How does a binder get a grip on the side of a beta sandwich? The strands offer backbone groups that need precisely placed hydrogen-bond partners, while greasy, polar and charged side chains stand close together around them. That was the problem posed by the Ig-like V-type domain of the mouse T-cell surface antigen CD2.

The target had this sequence: RDNETIWGVLGHGITLNIPNFQMTDDIDEVRWVRRGTLVAEFKRKKPPFLISETYEVLANGSLKIKKPMMRNDSGTYNVMVYGTNGMTRLEKDLDVRIL

The binder, a 125-residue nanobody, began as: DVQLVESGGGSVQAGGSLRLSCAASGKTSNLLIMGWFRQAPGKEREGVAAGLIRSDAKYYADSVKGRFTVSLDNAENTVYLQMNSLKPEDTALYYCAAFIDSDVVTVTAATVDYWGQGTQVTVSS

Here is the predicted structure of the unmutated complex.
Amino acid sequence: RDNETIWGVLGHGITLNIPNFQMTDDIDEVRWVRRGTLVAEFKRKKPPFLISETYEVLANGSLKIKKPMMRNDSGTYNVMVYGTNGMTRLEKDLDVRIL
Amino acid sequence: DVQLVESGGGSVQAGGSLRLSCAASGKTSNLLIMGWFRQAPGKEREGVAAGLIRSDAKYYADSVKGRFTVSLDNAENTVYLQMNSLKPEDTALYYCAAFIDSDVVTVTAATVDYWGQGTQVTVSS
Repeated sequence: RDNETIWGVLGHGITLNIPNFQMTDDIDEVRWVRRGTLVAEFKRKKPPFLISETYEVLANGSLKIKKPMMRNDSGTYNVMVYGTNGMTRLEKDLDVRIL
Repeated sequence: DVQLVESGGGSVQAGGSLRLSCAASGKTSNLLIMGWFRQAPGKEREGVAAGLIRSDAKYYADSVKGRFTVSLDNAENTVYLQMNSLKPEDTALYYCAAFIDSDVVTVTAATVDYWGQGTQVTVSS
């Protein structure tokens, strides 16, 4: 039940790192979800296709949020990581708080 | 660039208090956040407390909230950590940390721009 807390700063972007995770060649997909909506994904079989200019999945799987964060951007962000064998490797909720 | 110098560590019995100081020198005008991380033996470095230099906003780890107070003296470019009601589990090497003002700022050990050398805090039962 331990959600990792990540602190950002009001008016600044933030990067959400995936806890206890190393990007490797056997990772097929990383999905980032906010309030039930897919906001960013990395998919090995598909070339980069930005869902939004606001969100970017970095080479290590982390989510970069490029817009200035506001108070209502705090809360839960979900990340799901899938291997090339189709199995879930990791699923985490990150609790984002804003200074 | 920026140098951070900690002081105030030491040994104290449980229930006691210590006050840590960290003075920043060099090109400090670009700093946004100063604060404190700690590392106990065998554990990862964890955030303790931090503050924005130009506002009253403060961060505290849940484990120290109500016992520790972070404060900043902008005239002296110094951050303090007042540690009250100390417990043996507070024993750690305490590091001063600073973050540069940039478009993207994440307050984690991995994204600290400048570290101090660390000062040992030991709390005996």

All structures and binding effects here were computed, and none was measured. Numbering runs sequentially along each chain. A script made each mutant from the best design so far, which I will call the incumbent.

The first mutant carried two CDR3 replacements, D to R at position 101 and V to T at position 105. The aspartate had hydrogen-bonded to target H12, while the valine lay against target V9 and H12 and paired its backbone with G13. Following these replacements, the binder was predicted to bind far less tightly. No reliable pose emerged, so contacts could not explain the loss or divide the blame.

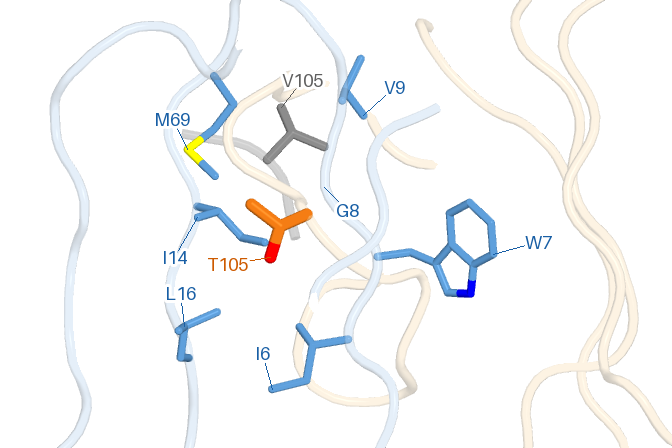
V to T at position 105 is overlaid on the earlier pose near target V9 and I14, with the old side chain gray, the new orange and the target blue. In every panel, a dashed line is a polar contact in that particular model; the discussion ignores those that don't recur across predictions.

Next came I to V at position 33, in CDR1, where isoleucine had only grazed target V9 and L99. For predicted binding, this was beneficial, and the mutant became the incumbent. Valine merely brushed V9, but binder A50 now met target W7, and binder D62 formed a salt bridge with target R97, although binder K65 brought a like charge nearby. Perhaps the smaller residue let the binder settle differently.

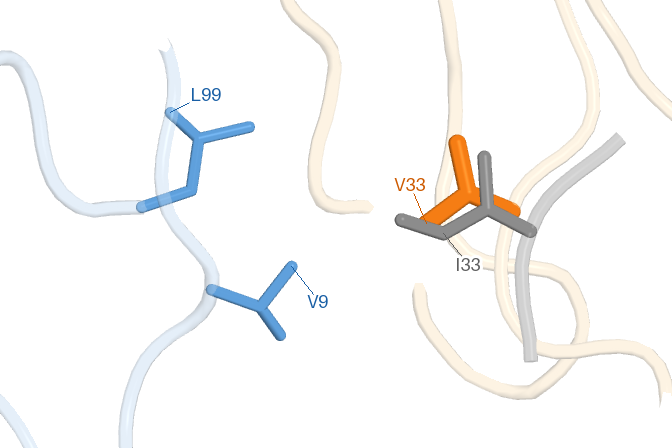
I to V at position 33 is shown with target V9 and L99.

Next door, L to F at position 32 replaced a leucine resting on target V9 and H12. With phenylalanine, the modelled binder held the target less firmly. The ring touched the same residues, so it may have added bulk without finding another partner.

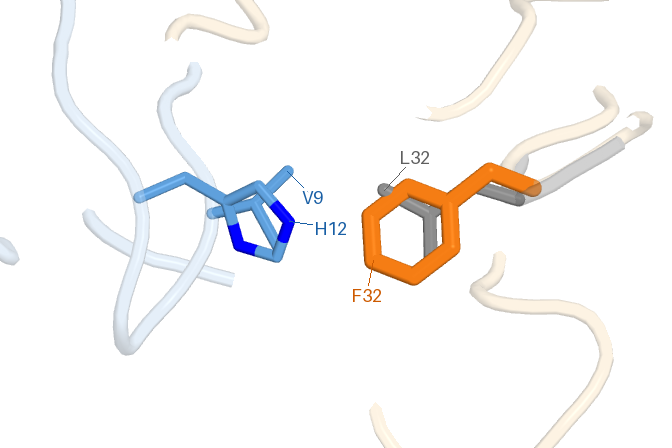
L to F at position 32 appears beside target V9 and H12.

Back in CDR3, V to D at position 104 came with V to I at position 107. The first valine had touched target G13 and I14; the second had leaned on target W7 and bonded to its backbone. The pair rendered the binder more potent in predicted binding, and both were carried forward. D104 kept its packing and added hydrogen bonds to target T15 and a salt bridge to target K64, while I107 also reached target L99. Either the polar partnerships or the larger greasy surface could have been responsible.

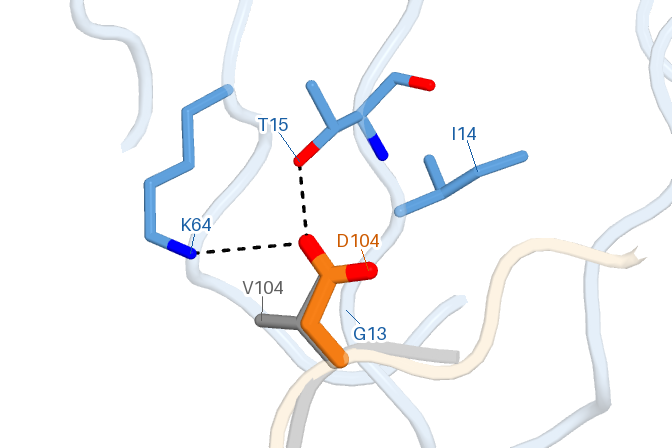
V to D at position 104 is shown among target G13, I14, T15 and K64.

Then L to F at position 52, in CDR2, accompanied D to P at position 104. The leucine had touched target V9 and L99, and the aspartate had made those polar links. The computed interaction lost a great deal of strength against the incumbent. The binder adopted another pose, with F52 on target I51, S52 and E53, and P104 around target V39 and Y55. Either added bulk or proline's rigidity might have disfavored the original site.

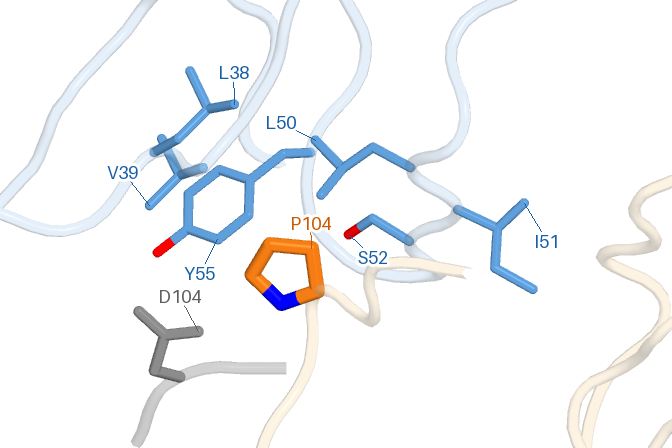
D to P at position 104 is shown, with the binders superimposed, near target V39, L50, S52 and Y55.

D to Q at position 104 removed the charge that had paired with target K64. Following this replacement, the binder was expected to bind about as tightly as the incumbent, which stayed. Glutamine still hydrogen-bonded to target T15 and lay against G13 and K64, suggesting that a neutral polar group could serve without the salt bridge.

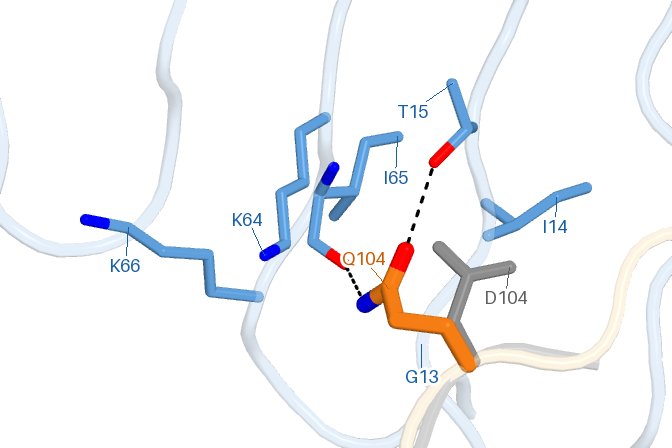
D to Q at position 104 appears with target G13, T15 and K64.

Another mutant joined Y to N at position 59, in CDR2, with T to I at position 106, in CDR3. Tyrosine had rested on target W7; threonine had touched target I14 and hydrogen-bonded to the T15 backbone. For predicted binding, the combination was very harmful. N59 touched target W7 and L99, and I106 touched I6 and I14, but binder positions 104 and 106 both lost their bonds to the T15 backbone. The missing threonine hydroxyl was a plausible cause, though never isolated.

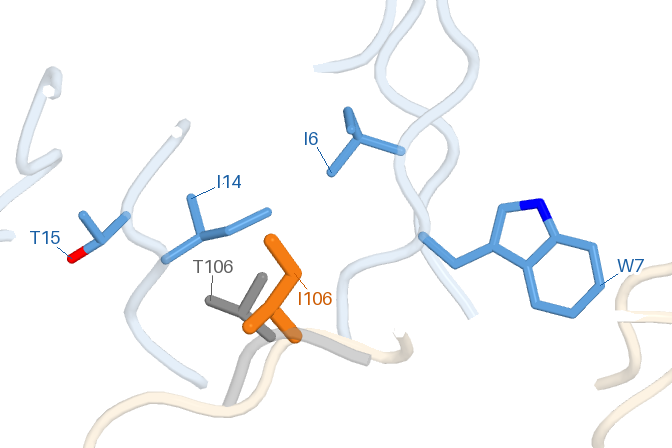
T to I at position 106 is shown near target I6, I14 and T15.

Y to F at position 59 took the hydroxyl off the ring lying against target W7. With it gone, the modelled binder held the target about as firmly, and tyrosine stayed. Phenylalanine also reached target R97 and L99, so extra contacts did not guarantee a gain.

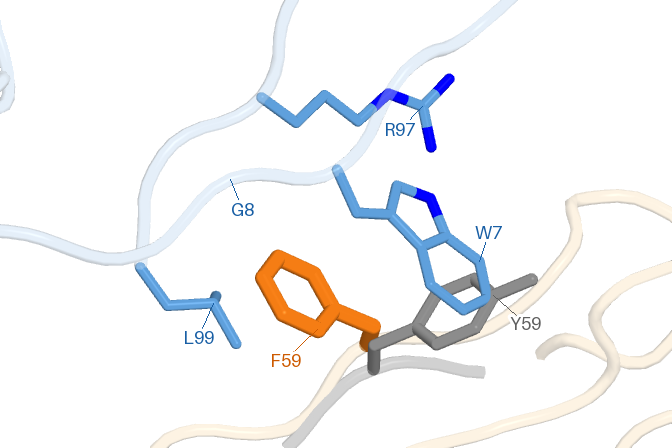
Y to F at position 59 appears with target W7, R97 and L99.

L to Y at position 32 again replaced the leucine on target V9 and H12. This rendered the binder far less potent in predicted binding. Tyrosine kept the same neighbors, as phenylalanine had. Rings probably fitted poorly here, and a hydroxyl partly shielded from water may have raised the cost.

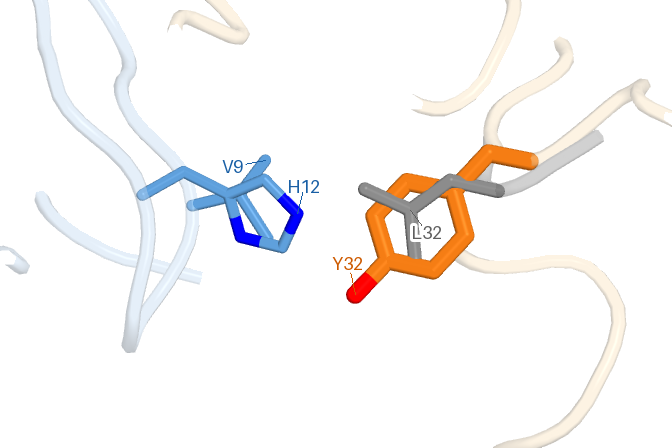
L to Y at position 32 is shown beside target V9 and H12.

V to N at position 105 and T to F at position 106 altered adjacent residues that had covered target V9, H12 and I14 and bonded to the backbone at G13 and T15. The predicted interaction fell far below the incumbent's in strength. There was no trustworthy pose to inspect, though a polar amide on a greasy patch, or a ring in place of a hydrogen-bonding group, could each have been costly.

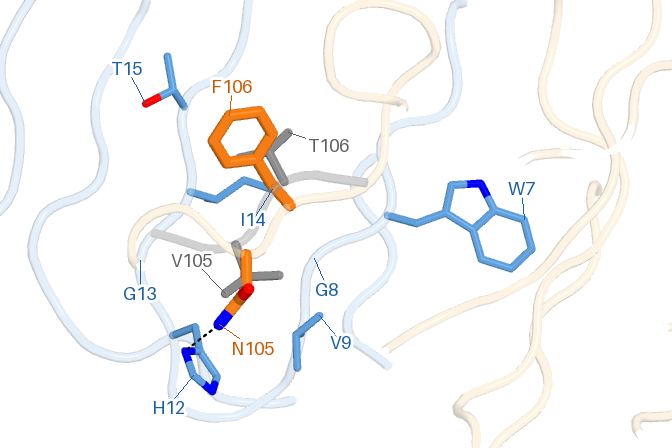
V to N at position 105 and T to F at position 106 appear with target V9, H12, G13, I14 and T15.

D to I at position 101 removed the carboxylate that had bonded to target H12. Following this replacement, the binder was predicted to bind less tightly. Isoleucine only skimmed the histidine, which bonded instead to the backbone of binder S102, and binder L52 lost target L99. A bulky, greasy side chain probably suited this polar spot poorly.

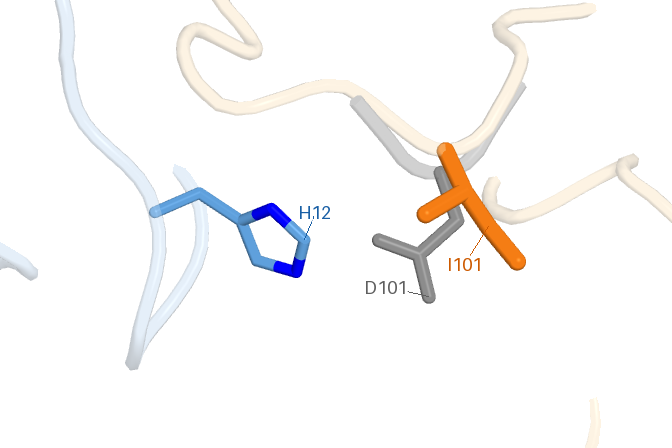
D to I at position 101 is shown with target H12.

D to T at position 103 changed a CDR3 residue paired backbone to backbone with target G13. For computed binding, it was essentially inconsequential, and it was not kept. The pairing survived, presumably because it needed no particular side chain. Elsewhere, binder A50 and Y59 gained contacts with target W7 and G8 respectively, while binder L52 lost target L99.

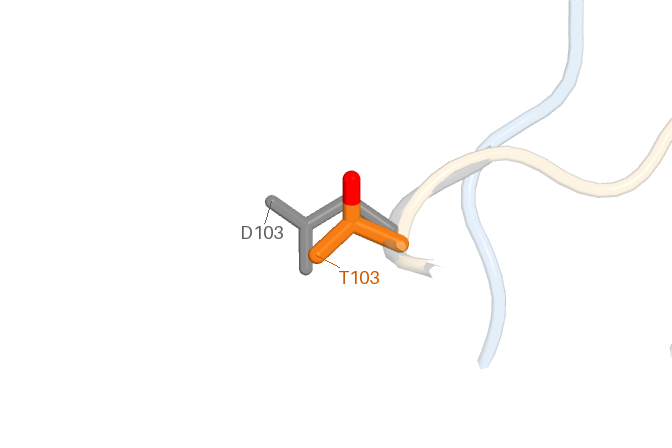
D to T at position 103 is shown with no target residue close enough to draw.

Y to I at position 59 exchanged the ring on target W7 for a branched aliphatic group. With isoleucine, the modelled binder held the target more firmly and became the incumbent. I59 touched target W7, R97 and L99, binder A50 regained W7, and binder I107 picked up target V9 as binder L32 lost it. Phenylalanine had reached the same partners as I59 without benefit, so the compact shape probably mattered.

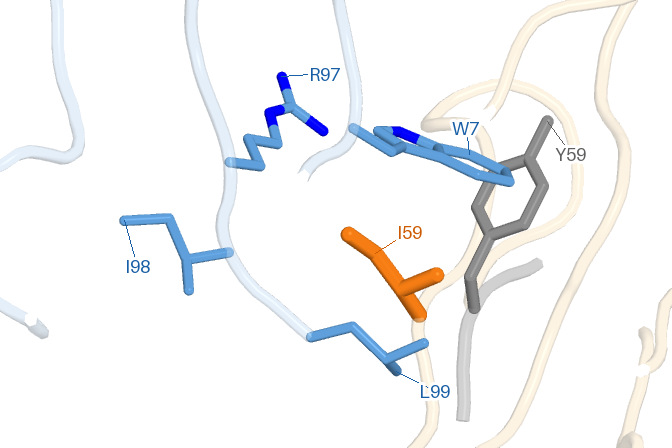
Y to I at position 59 appears among target W7, R97 and L99.

V to S at position 105 altered the valine on target V9 and H12, this time alone. It rendered the binder less potent in predicted binding. Serine kept both neighbors and the backbone bond to target G13, but binder D104 lost its bond to the target T15 backbone. Valine's greasy surface and preference for extended backbone may both have steadied this stretch.

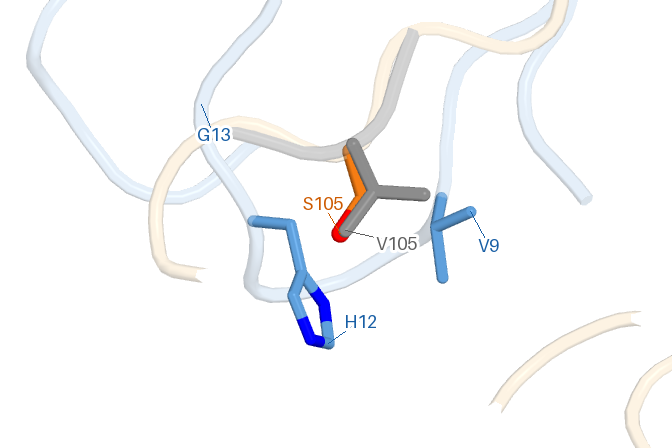
V to S at position 105 is shown with target V9, H12 and G13.

D to R at position 101 returned, now with I to A at position 107. The aspartate had bonded to target H12, and the isoleucine had covered target W7 and V9. The computed interaction lost much strength against the incumbent. Arginine hardly reached H12, while alanine kept its packing and backbone bond with W7 but lost V9. Both replacements may have contributed.

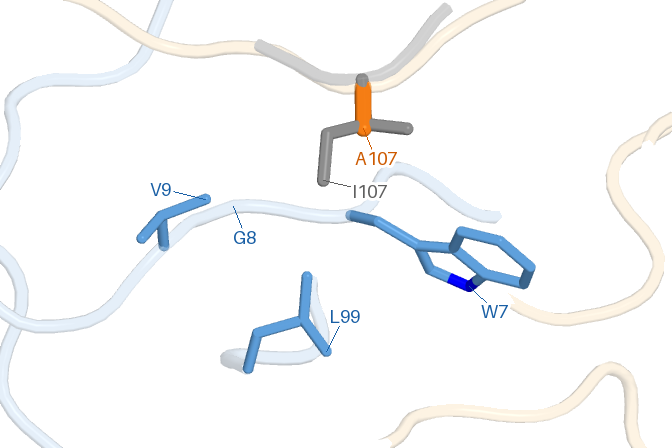
I to A at position 107 appears near target W7, V9 and L99.

L to W at position 52 enlarged a residue that had been touching target L99. Following this replacement, the binder was expected to bind far less tightly. Tryptophan reached target V9 and L10 as well, but the salt bridge from binder D104 to target K64 disappeared. Since glutamine had managed without that bridge, I suspect a broader misfit caused by the large ring.

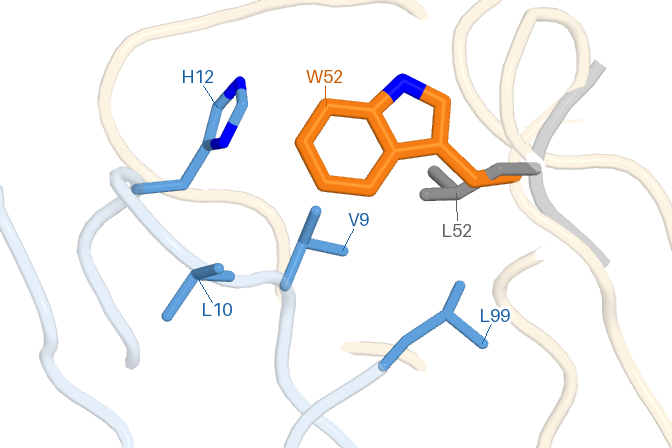
L to W at position 52 is shown with target V9, L10 and L99.

L to I at position 32 and D to G at position 101 changed two partners of target H12, one packing and one hydrogen-bonding. With both, the modelled binder held the target about as firmly, and the incumbent stayed. I32 still touched H12; G101 made no lasting contact, but the backbone of binder S102 bonded to the histidine. The aspartate therefore seemed dispensable when its replacement was small, unless I32 masked a loss.

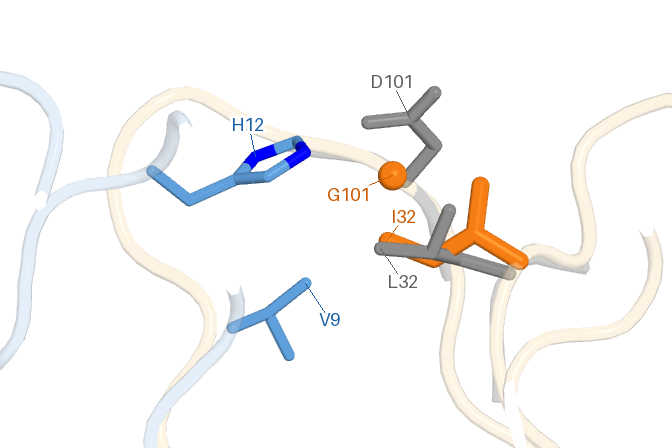
L to I at position 32 and D to G at position 101 appear with target V9 and H12.

I to T at position 59 put a hydroxyl where isoleucine had touched target W7, R97 and L99. The predicted interaction roughly kept the strength of the incumbent, which was retained. Threonine lay against W7 and L99 and hydrogen-bonded to W7, while nearby packing reshuffled. Its beta-branched shape, shared with isoleucine, may have been what counted.

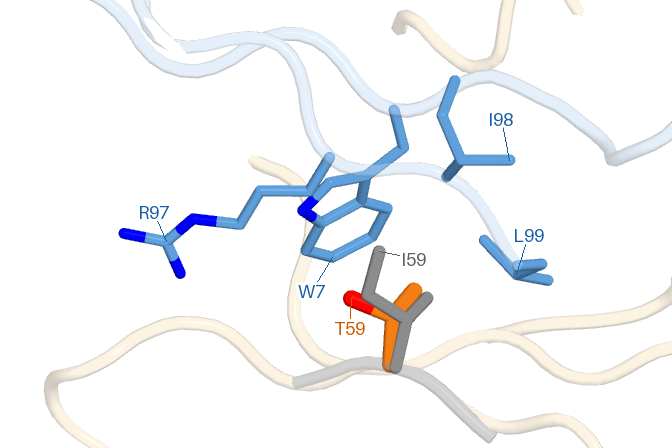
I to T at position 59 is shown beside target W7, R97 and L99.

The best design overall thus carried I to V at position 33, Y to I at position 59, V to D at position 104 and V to I at position 107. It was predicted to bind far better than the starting nanobody, with a confidently modelled interface.

Its sequence was: DVQLVESGGGSVQAGGSLRLSCAASGKTSNLLVMGWFRQAPGKEREGVAAGLIRSDAKIYADSVKGRFTVSLDNAENTVYLQMNSLKPEDTALYYCAAFIDSDDVTITAATVDYWGQGTQVTVSS

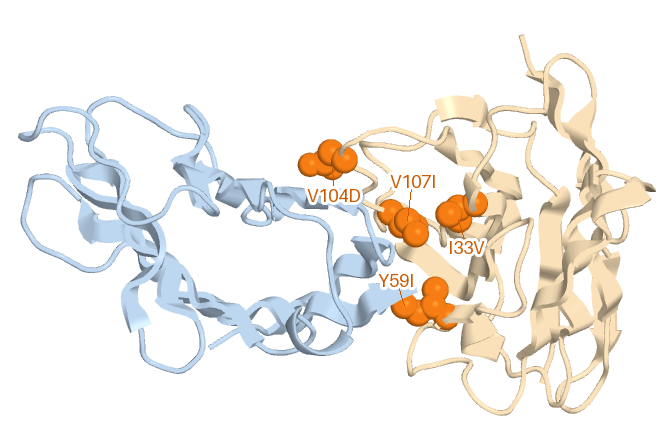
The whole final complex is shown with the target pale blue, the binder pale orange and the side chains that differ from the start as orange spheres.

So what did this target want? The predictions favored a CDR3 bonded along the target backbone at W7, G13 and T15. On the binder, that went with a hydrogen-bonding aspartate or glutamine at 104, valine at 105 and, judging only from paired replacements, threonine at 106 and isoleucine at 107. Position 103 accepted threonine, while 101 suited aspartate or possibly glycine. Toward target W7, V9, H12 and L99, the predictions favored compact binder side chains: leucine or perhaps isoleucine at 32, valine at 33, leucine at 52, and isoleucine or threonine at 59. They argued against aromatic rings at 32 and 52, bulk at 101 and polar residues at 105, and more tentatively against proline at 104, large greasy residues at 106 and alanine at 107.